# A minibinder against an OmpA-OmpF porin from Marinagarivorans

The target was an OOP family OmpA-OmpF porin from Marinagarivorans, possibly a single domain of it.

Target sequence: MNYVSINGERYEKRLLDLATTYTTGRGEGELSKKEVLSLITCAKDGMSVTEPELKTLYFIRQNFNFSRAAIELFDAQMLTL

Starting binder sequence: QQQQEKEAQQLLKELDALKKKLRRKHSPNSKGYRRIFIKIEFLIDAIKRNPDKIKKYAKAKKKLEKKIQ

Predicted complex (target, then binder):
């Protein structure tokens, strides 16, 4: 299954699963810089970032917690994708 | 700071205009349209969150403009 449906919108399952894994376990995790790099690398797997991957990364930016360093890396990467 | 806020407001206005140009020039159902639209929305949000990086955001806007030509 390549997609997850949230409120009628489809998102890349593998990216959401990673973000969920990185932010759970102790109940209040945030994405670290290393984990953001891993997310971006996963989205770039194979070639350019697709529209569903970009949509999913934007959803993660809006709905998950990030460390300050992670935000800076994530936002910089989004500007280049 | 006041100069940064002025530049941010101008850039936000230009990005809103760019969304309108995108709708005129491209099919709204295309993957290209949707990709560019997401980037414009992200950039609007980024400027509102942290306008002190305005030069970086202005450069990103110029790249999007070229894709919409």
């Amino acid at each position: 299954m390549n997609y997850v449906s949230i409120n009628g919108e489809r998102y890349e399952k593998r990216l959401l699963d990673l973000a969920t894994t990185y932010t759970t376990g102790r109940g209040e995790g945030e994405l670290s810089k290393k984990e953001v790099l891993s997310l971006i690398t996963c989205a770039k797997d194979g070639m350019s970032v697709t529209e569903p991957e970009l949509k999913t990364l934007y959803f993660i930016r809006q709905n998950f917690n990030f460390s300050r360093a992670a935000i800076e890396l994530f936002d910089a990467q989004m500007l280049t994708l | 700071q006041q100069q940064q806020e002025k530049e941010a407001q101008q850039l936000l206005k230009e990005l809103d205009a760019l969304k309108k140009k995108l709708r005129r020039k491209h099919s709204p159902n295309s993957k290209g349209y949707r990709r560019i639209f997401i980037k414009i929305e992200f950039l609007i949000d980024a400027i509102k969150r942290n306008p002190d990086k305005i030069k970086k955001y202005a450069k990103a806007k110029k790249k999007l403009e070229k894709k919409i030509q």

Every structure described here, and every gain, loss or tie in binding, was computed rather than measured.

## Round 1: R34T+I38V

The predictions suggested that R34T+I38V may render the binder more potent than the starting design. In the binder's second helix, Arg34 had formed a salt bridge with target Glu51 but lay near the like-charged Lys55. Thr34 rested against both without that repulsion, and it and binder Gly32 gained backbone hydrogen bonds to Glu51. Val38 kept the contacts of Ile38 with target Leu54, Lys55 and Tyr58. Neither swap could be credited alone, and the pair was carried forward as the parent sequence.

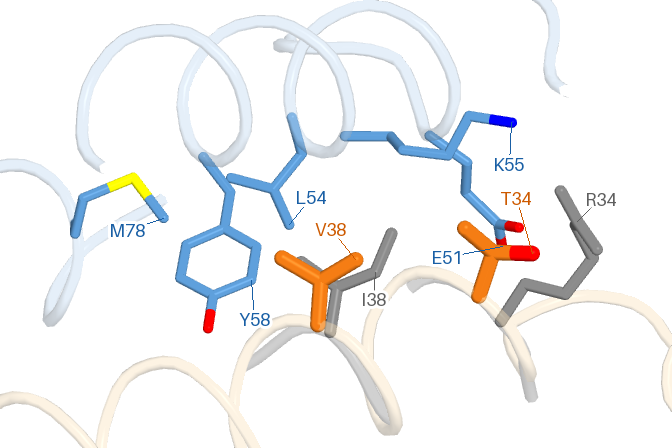
R34T+I38V beside target Glu51, Leu54, Lys55 and Tyr58, with old side chains in gray, new ones in orange and target residues in blue. Each close-up shows one of several predicted models, with close polar atoms joined by dashes; the text counts only contacts that most of the models share.

## Round 2: V38L

The V38L variant was assessed against the parent sequence, and its predicted binding was judged far worse. Leucine met the same target residues as valine, but binder Thr34 lost its backbone hydrogen bond to Glu51, while binder Asp45 gained a hydrogen bond to Gln62. Valine and isoleucine branch next to the backbone and leucine further out, so a shape mismatch may have shifted the helix. Val38 stayed.

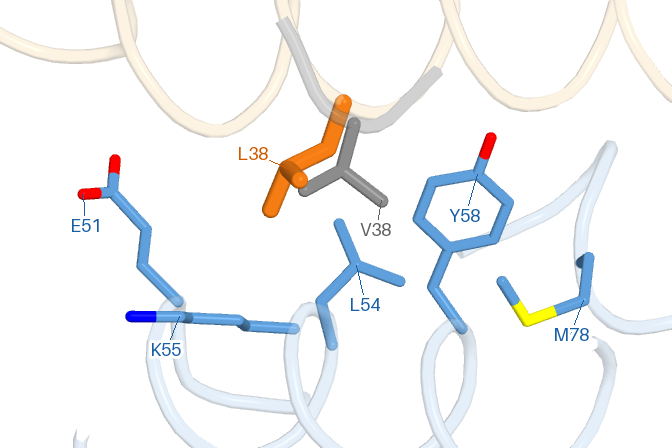
V38L among target Glu51, Leu54, Lys55, Tyr58 and Met78.

## Round 3: Q1S

Against the parent sequence, the Q1S variant won on predicted affinity. Neither glutamine nor serine at the binder's N-terminus made a lasting contact with the target, so the interface did not explain the gain. Ser1 joined the parent sequence.

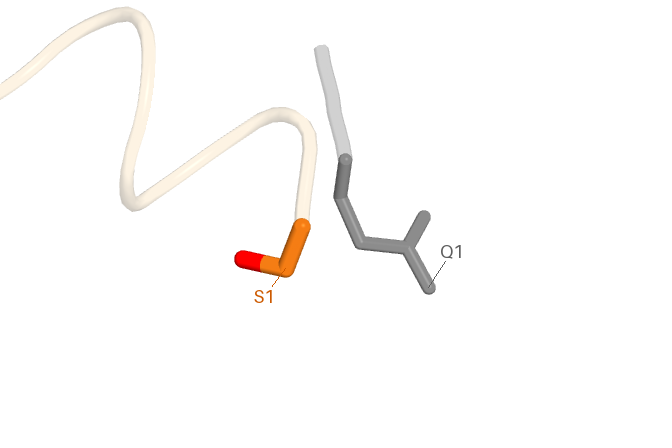
Q1S, with no target residue near enough to be drawn.

## Round 4: L15A+R35K

Modelled binding with L15A+R35K worsened sharply, and the binder could no longer be placed reliably. Arg35, in the second helix, had hydrogen-bonded to the backbone of target Val49 and Leu81 and lain against Glu51 and Leu54. Leu15, in the first helix, had no regular target contact, though trimming it may have loosened the binder's own fold. The effects could not be separated, and both swaps were dropped.

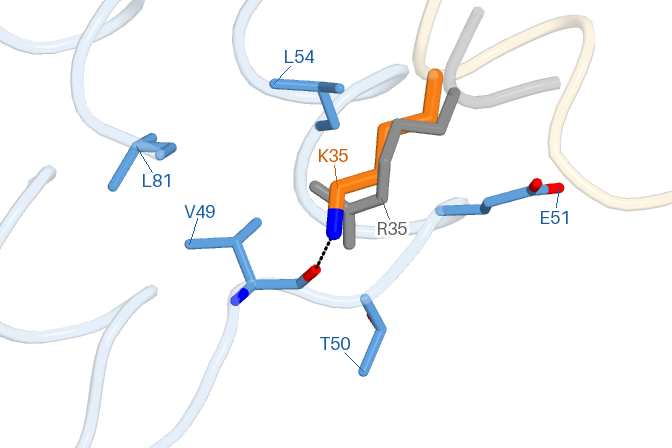
R35K near target Val49, Thr50, Glu51, Leu54 and Leu81.

## Round 5: F42L

What F42L produced in the model was much weaker binding. The ring of Phe42, in the second helix, had spanned target Tyr58, Asp75, Met78 and Leu79, whereas leucine reached only Met78. Binder Lys39 and Leu43 picked up Leu79, but Thr34 and Arg35 lost contacts with Glu51, and Val38 left Leu54. With these neighbours, the smaller side chain apparently left the patch underfilled. Phe42 was retained.

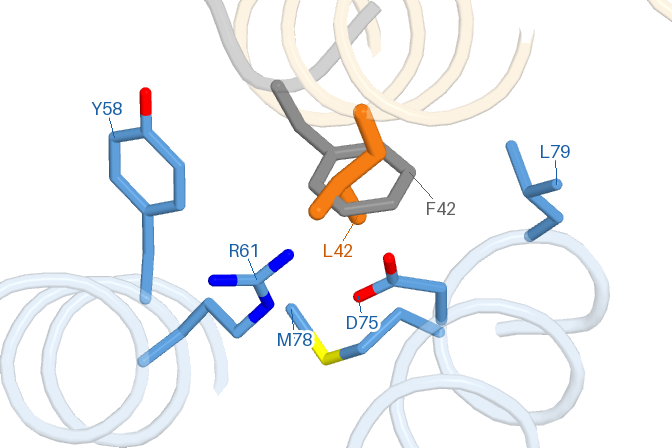
F42L facing target Tyr58, Arg61, Asp75, Met78 and Leu79.

## Round 6: N29D+R35K+E41N+F42L

By prediction, N29D+R35K+E41N+F42L may leave the binder far less potent than the parent sequence. No dependable binding mode emerged. Asn29 was a loop residue away from the interface, but the other swaps altered the binder's backbone-binding Arg35 and its Glu41 and Phe42, both of which had touched target Tyr58. F42L had already been costly alone and probably contributed. The parent sequence stood.

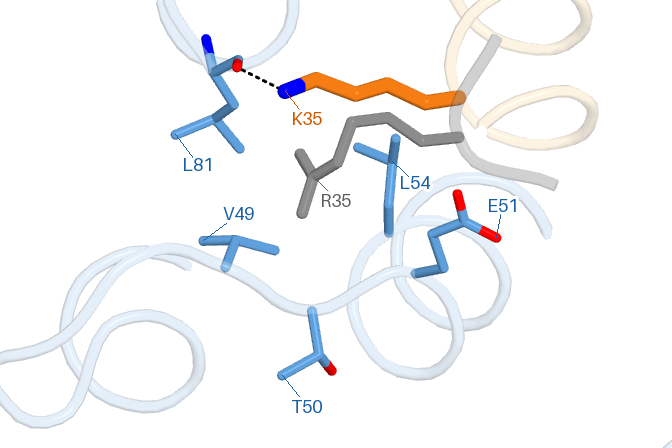
The R35K swap of this round, with target Val49, Thr50, Glu51, Leu54 and Leu81.

## Round 7: Y57R

When Y57R was compared with the parent sequence, its computed binding was judged much worse. Tyr57, in the binder's third helix, had leaned on target Leu79, and with arginine the complex had no well-defined arrangement. A flexible, charged side chain was plausibly a poor substitute for a ring beside leucine, although an effect on the binder's fold was also possible. Tyr57 stayed.

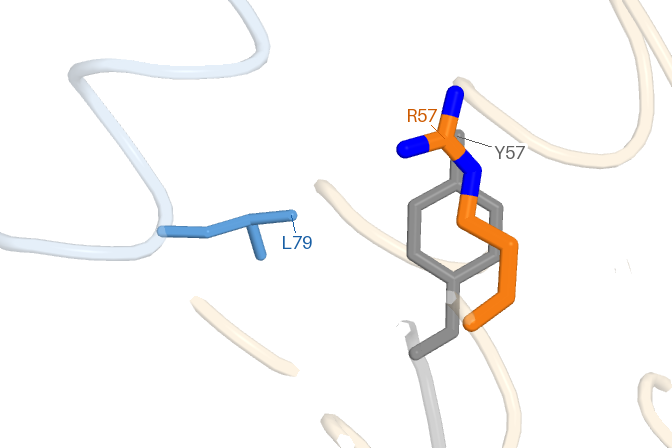
Y57R next to target Leu79.

## Round 8: R35L

Against the parent sequence, the R35L variant lost heavily on predicted affinity, and its position on the target became uncertain. Leucine could offer a nonpolar surface to target Leu54, but its side chain could not donate the hydrogen bonds that Arg35 had made to the backbone of Val49 and Leu81. This lone swap suggested that the site needed a long, positively charged donor, and it was discarded.

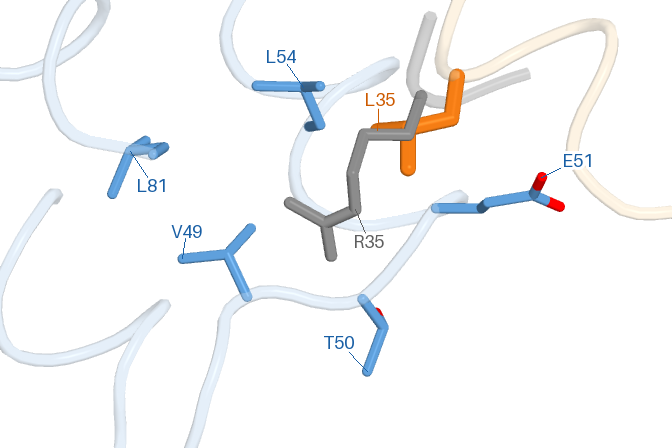
R35L beside target Val49, Thr50, Glu51, Leu54 and Leu81.

## Round 9: G32N+R35I+K39W+L43Y

Predicted binding with G32N+R35I+K39W+L43Y fell steeply, leaving no trustworthy model of the complex. Binder Gly32 had made a backbone hydrogen bond to target Glu51, Lys39 had touched Leu54 and bonded to the Leu81 backbone, and Leu43 had grazed Leu79. The swaps removed the basic side chains at 35 and 39 and added bulky rings. Isoleucine at 35 shared leucine's inability to donate a side-chain hydrogen bond, but no single cause was isolated. None of the swaps was kept.

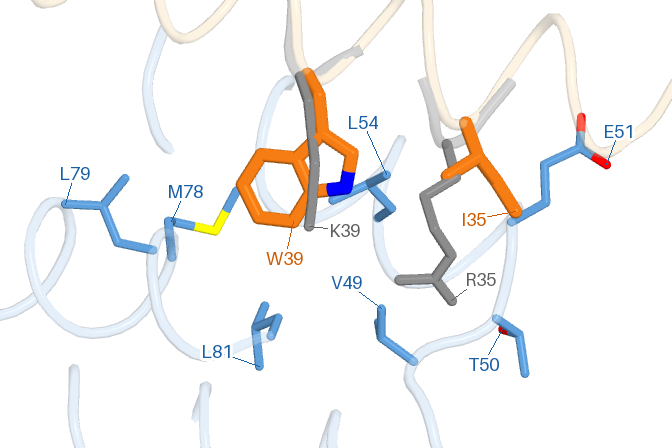
K39W and R35I against target Val49, Glu51, Leu54, Met78, Leu79 and Leu81.

## Round 10: K31E+F42L

What K31E+F42L yielded was far weaker computed binding. The binder's loop residue 31 only brushed target Glu51, whether as lysine or glutamate. Leu42 again retained just Met78 from the phenylalanine's patch, while binder Arg35 lost Glu51 and Val38 lost Leu54 and Lys55. The resemblance to round 5 pointed to F42L as the likelier cause, and the parent sequence was unchanged.

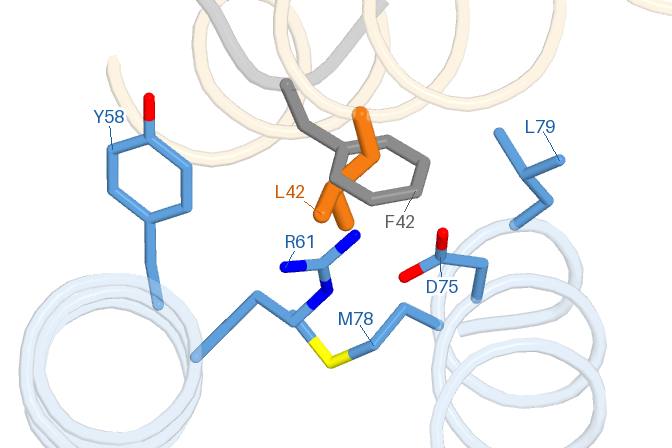
F42L with target Tyr58, Arg61, Asp75, Met78 and Leu79.

## Round 11: R35K+F42L

The model indicated that R35K+F42L may make the binder much less potent than the parent sequence. Lys35 kept target Leu54 and the hydrogen bond to Leu81, but not the one to Val49. Leu42 touched Tyr58 and Met78 without reaching Asp75 or Leu79. Binder Gly32 and Thr34 lost their backbone bonds to Glu51, although Thr34 formed a different hydrogen bond to it, and Val38 again left Leu54. The pair was set aside.

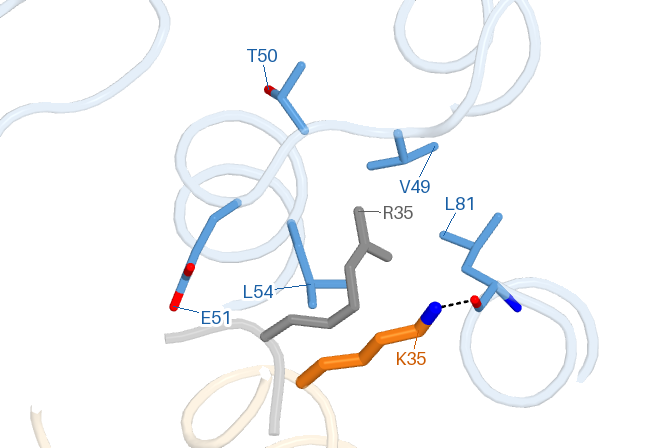
R35K alongside target Val49, Thr50, Glu51, Leu54 and Leu81.

## Round 12: V38I+F42L+A46V+I47T

The V38I+F42L+A46V+I47T variant was weighed against the parent sequence, and its predicted binding was judged better. All these swaps lay in the second helix. Ile38 touched target Leu54 and Tyr58, and Leu42 now reached Arg61, Met78 and Leu79. Val46 met Asp75, where alanine had made no stable contact, while position 47 remained off the interface. Binder Leu43 settled against Leu79 and Asp45 formed a salt bridge with Arg61, although Thr34 and Arg35 let go of Glu51.

The larger side chains at 38 and 46, a helical turn to either side of Leu42, may have compensated for the missing ring and reseated the helix. No swap was isolated as the cause, and the whole set entered the parent sequence.

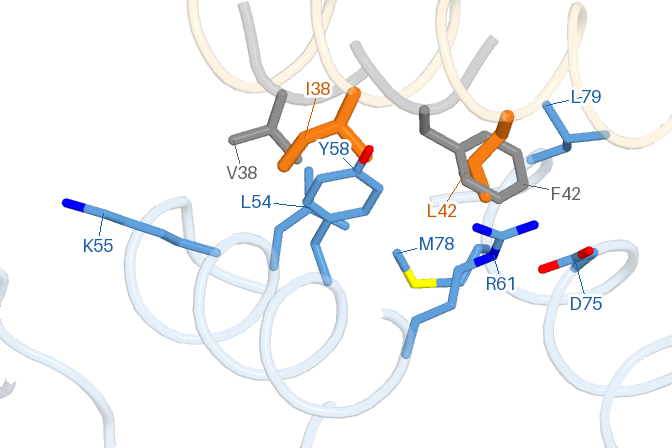
F42L and V38I over target Leu54, Lys55, Tyr58, Arg61, Asp75, Met78 and Leu79.

## Round 13: R35K+I40L+V46A+R49D

Against the new parent sequence, R35K+I40L+V46A+R49D lost by a wide margin on predicted affinity. Binder Arg49 had formed salt bridges with target Glu72 and Asp75 and touched Arg68 and Ile71, despite the nearby positive charges of Arg61 and Arg68. Asp49 found no partner here. The bonds from binder Asp45 to Arg61 and from Asn50 to Glu72 also disappeared. Lys35 bonded to Val49 but not Leu81, Ala46 still touched Asp75, and position 40 stayed clear of the target. The uncompensated loss of polar pairings may have been responsible, and the set was rejected.

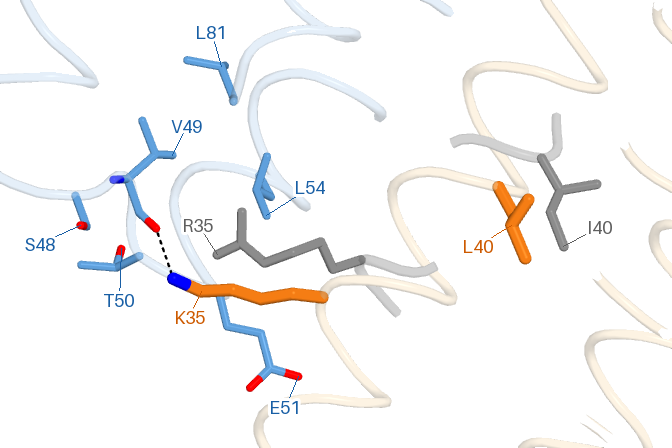
R35K and I40L, shown with target Ser48, Val49, Thr50, Glu51, Leu54 and Leu81.

## Round 14: E41N

Expected binding with E41N worsened. Both glutamate and asparagine at this second-helix position only skimmed target Tyr58, but binder Leu42 and Asp45 no longer lay against Arg61. The effect seemed indirect, and the local contacts did not reveal its origin. Glu41 was retained.

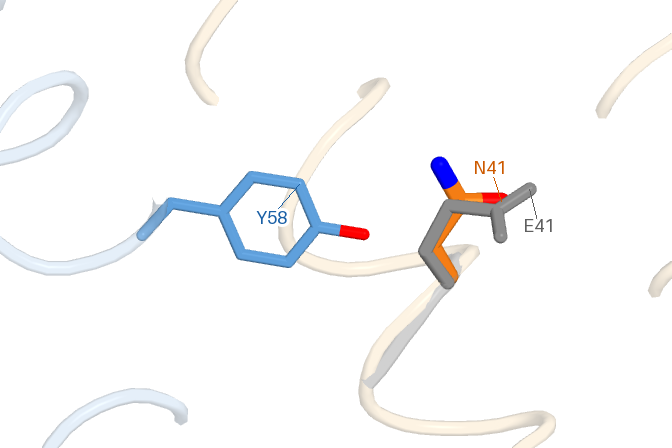
E41N beside target Tyr58.

## Round 15: R35K+E41D+R49D+N50S

What R35K+E41D+R49D+N50S produced was essentially unaltered predicted binding. Asp49 gave up the arginine's salt bridges but this time formed its own with target Arg61, while Ser50, in the following loop, lost the hydrogen bond to Glu72. Lys35 kept the backbone bonds to Val49 and Leu81. Binder Asp41 rested on Tyr58, and Asp45 hydrogen-bonded to it. The new pairings apparently offset the losses, suggesting that this mixed-charge surface could accept either charge at 49 if a partner was in reach. The parent sequence was kept.

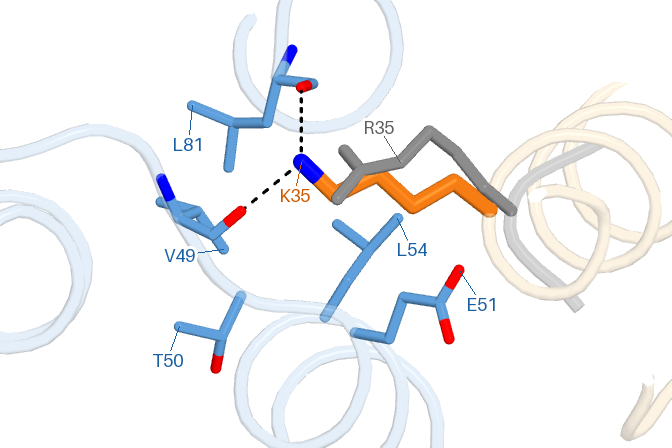
R35K as modelled in this round, with target Val49, Thr50, Glu51, Leu54 and Leu81.

## Round 16: A8G+R35K

According to the predictions, A8G+R35K may leave the binder about as potent as the parent sequence. Position 8, in the first helix, did not engage the target in either form. Lys35 retained target Leu54 and the Leu81 hydrogen bond but lost Val49. Binder Thr34 replaced Gly32 in bonding to Glu51, and Lys39 gained a bond to the Leu79 backbone. These exchanges seemed to balance, and neither swap was adopted.

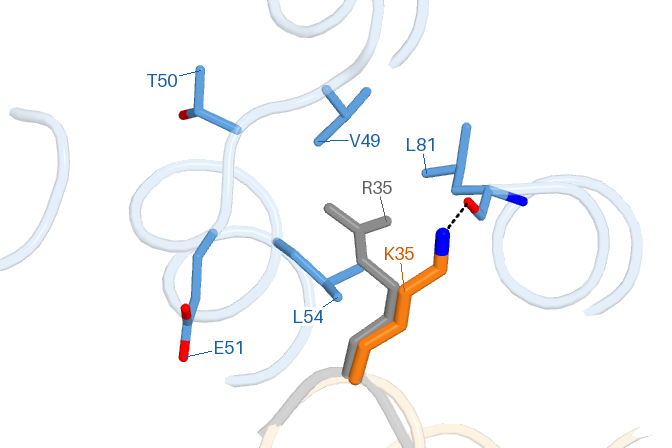
R35K near target Val49, Thr50, Glu51, Leu54 and Leu81.

## Round 17: R35K

The R35K variant was compared with the parent sequence, and its computed binding was judged roughly equivalent. Lysine again held target Leu54 and the Leu81 backbone while releasing Val49, and binder Lys39 bonded to the Leu79 backbone. Lysine was thus an adequate donor in this parent, hinting that the earlier losses involving R35K owed much to the accompanying swaps or the older background. Arg35 stayed.

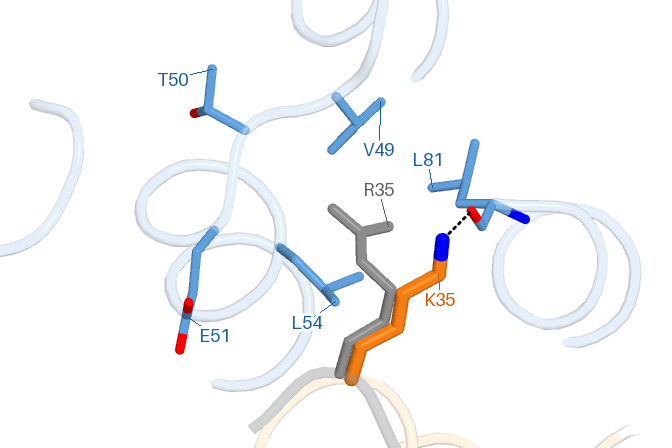
R35K on its own, with target Val49, Thr50, Glu51, Leu54 and Leu81.

## The final design

The best design was that of round 12, which was predicted to bind far better than the start and had a confidently modelled interface. It carried Q1S+R34T+F42L+A46V+I47T, with position 38 restored to isoleucine.

Final binder sequence: SQQQEKEAQQLLKELDALKKKLRRKHSPNSKGYTRIFIKIELLIDVTKRNPDKIKKYAKAKKKLEKKIQ

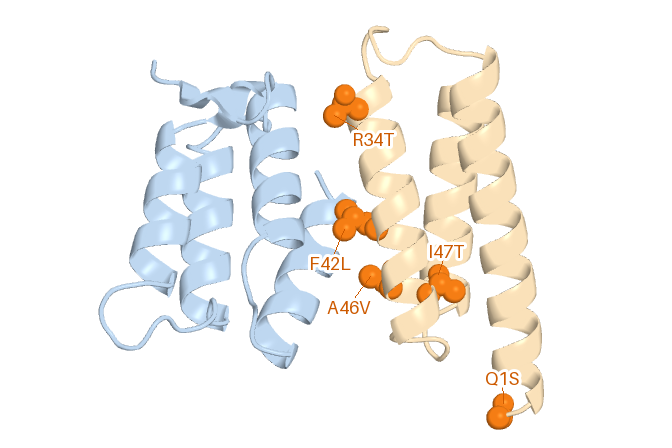
The final complex, with the target in pale blue, the binder in pale orange and side chains that differ from the start as orange spheres.

## What the target wanted

The predictions favored a binder whose second helix laid a nonpolar stripe between polar anchors. At one end, binder Gly32 made a backbone hydrogen bond to target Glu51, and position 35 needed a long, basic donor for the backbone of Val49 or Leu81. Arginine served, as did lysine in the final background, while designs with leucine or isoleucine there fared badly.

In the middle, the models preferred isoleucine or valine over leucine at 38, against target Leu54 and Tyr58. Position 42 called for a hydrophobic side chain over Met78 and Leu79, matched to its neighbours: phenylalanine beside Val38 and Ala46, or leucine when accompanied by Ile38, Val46 and Thr47. Binder Leu43 added cover over Leu79.

At the other end, the favored design paired binder Asp45 with target Arg61, Arg49 with Glu72 and Asp75, and Asn50 with Glu72. Aspartate at 49 was tolerated only in the variant where it reached Arg61. The predictions also argued against asparagine at 41, arginine at 57, and shrinking Phe42 without adjusting the residues around it.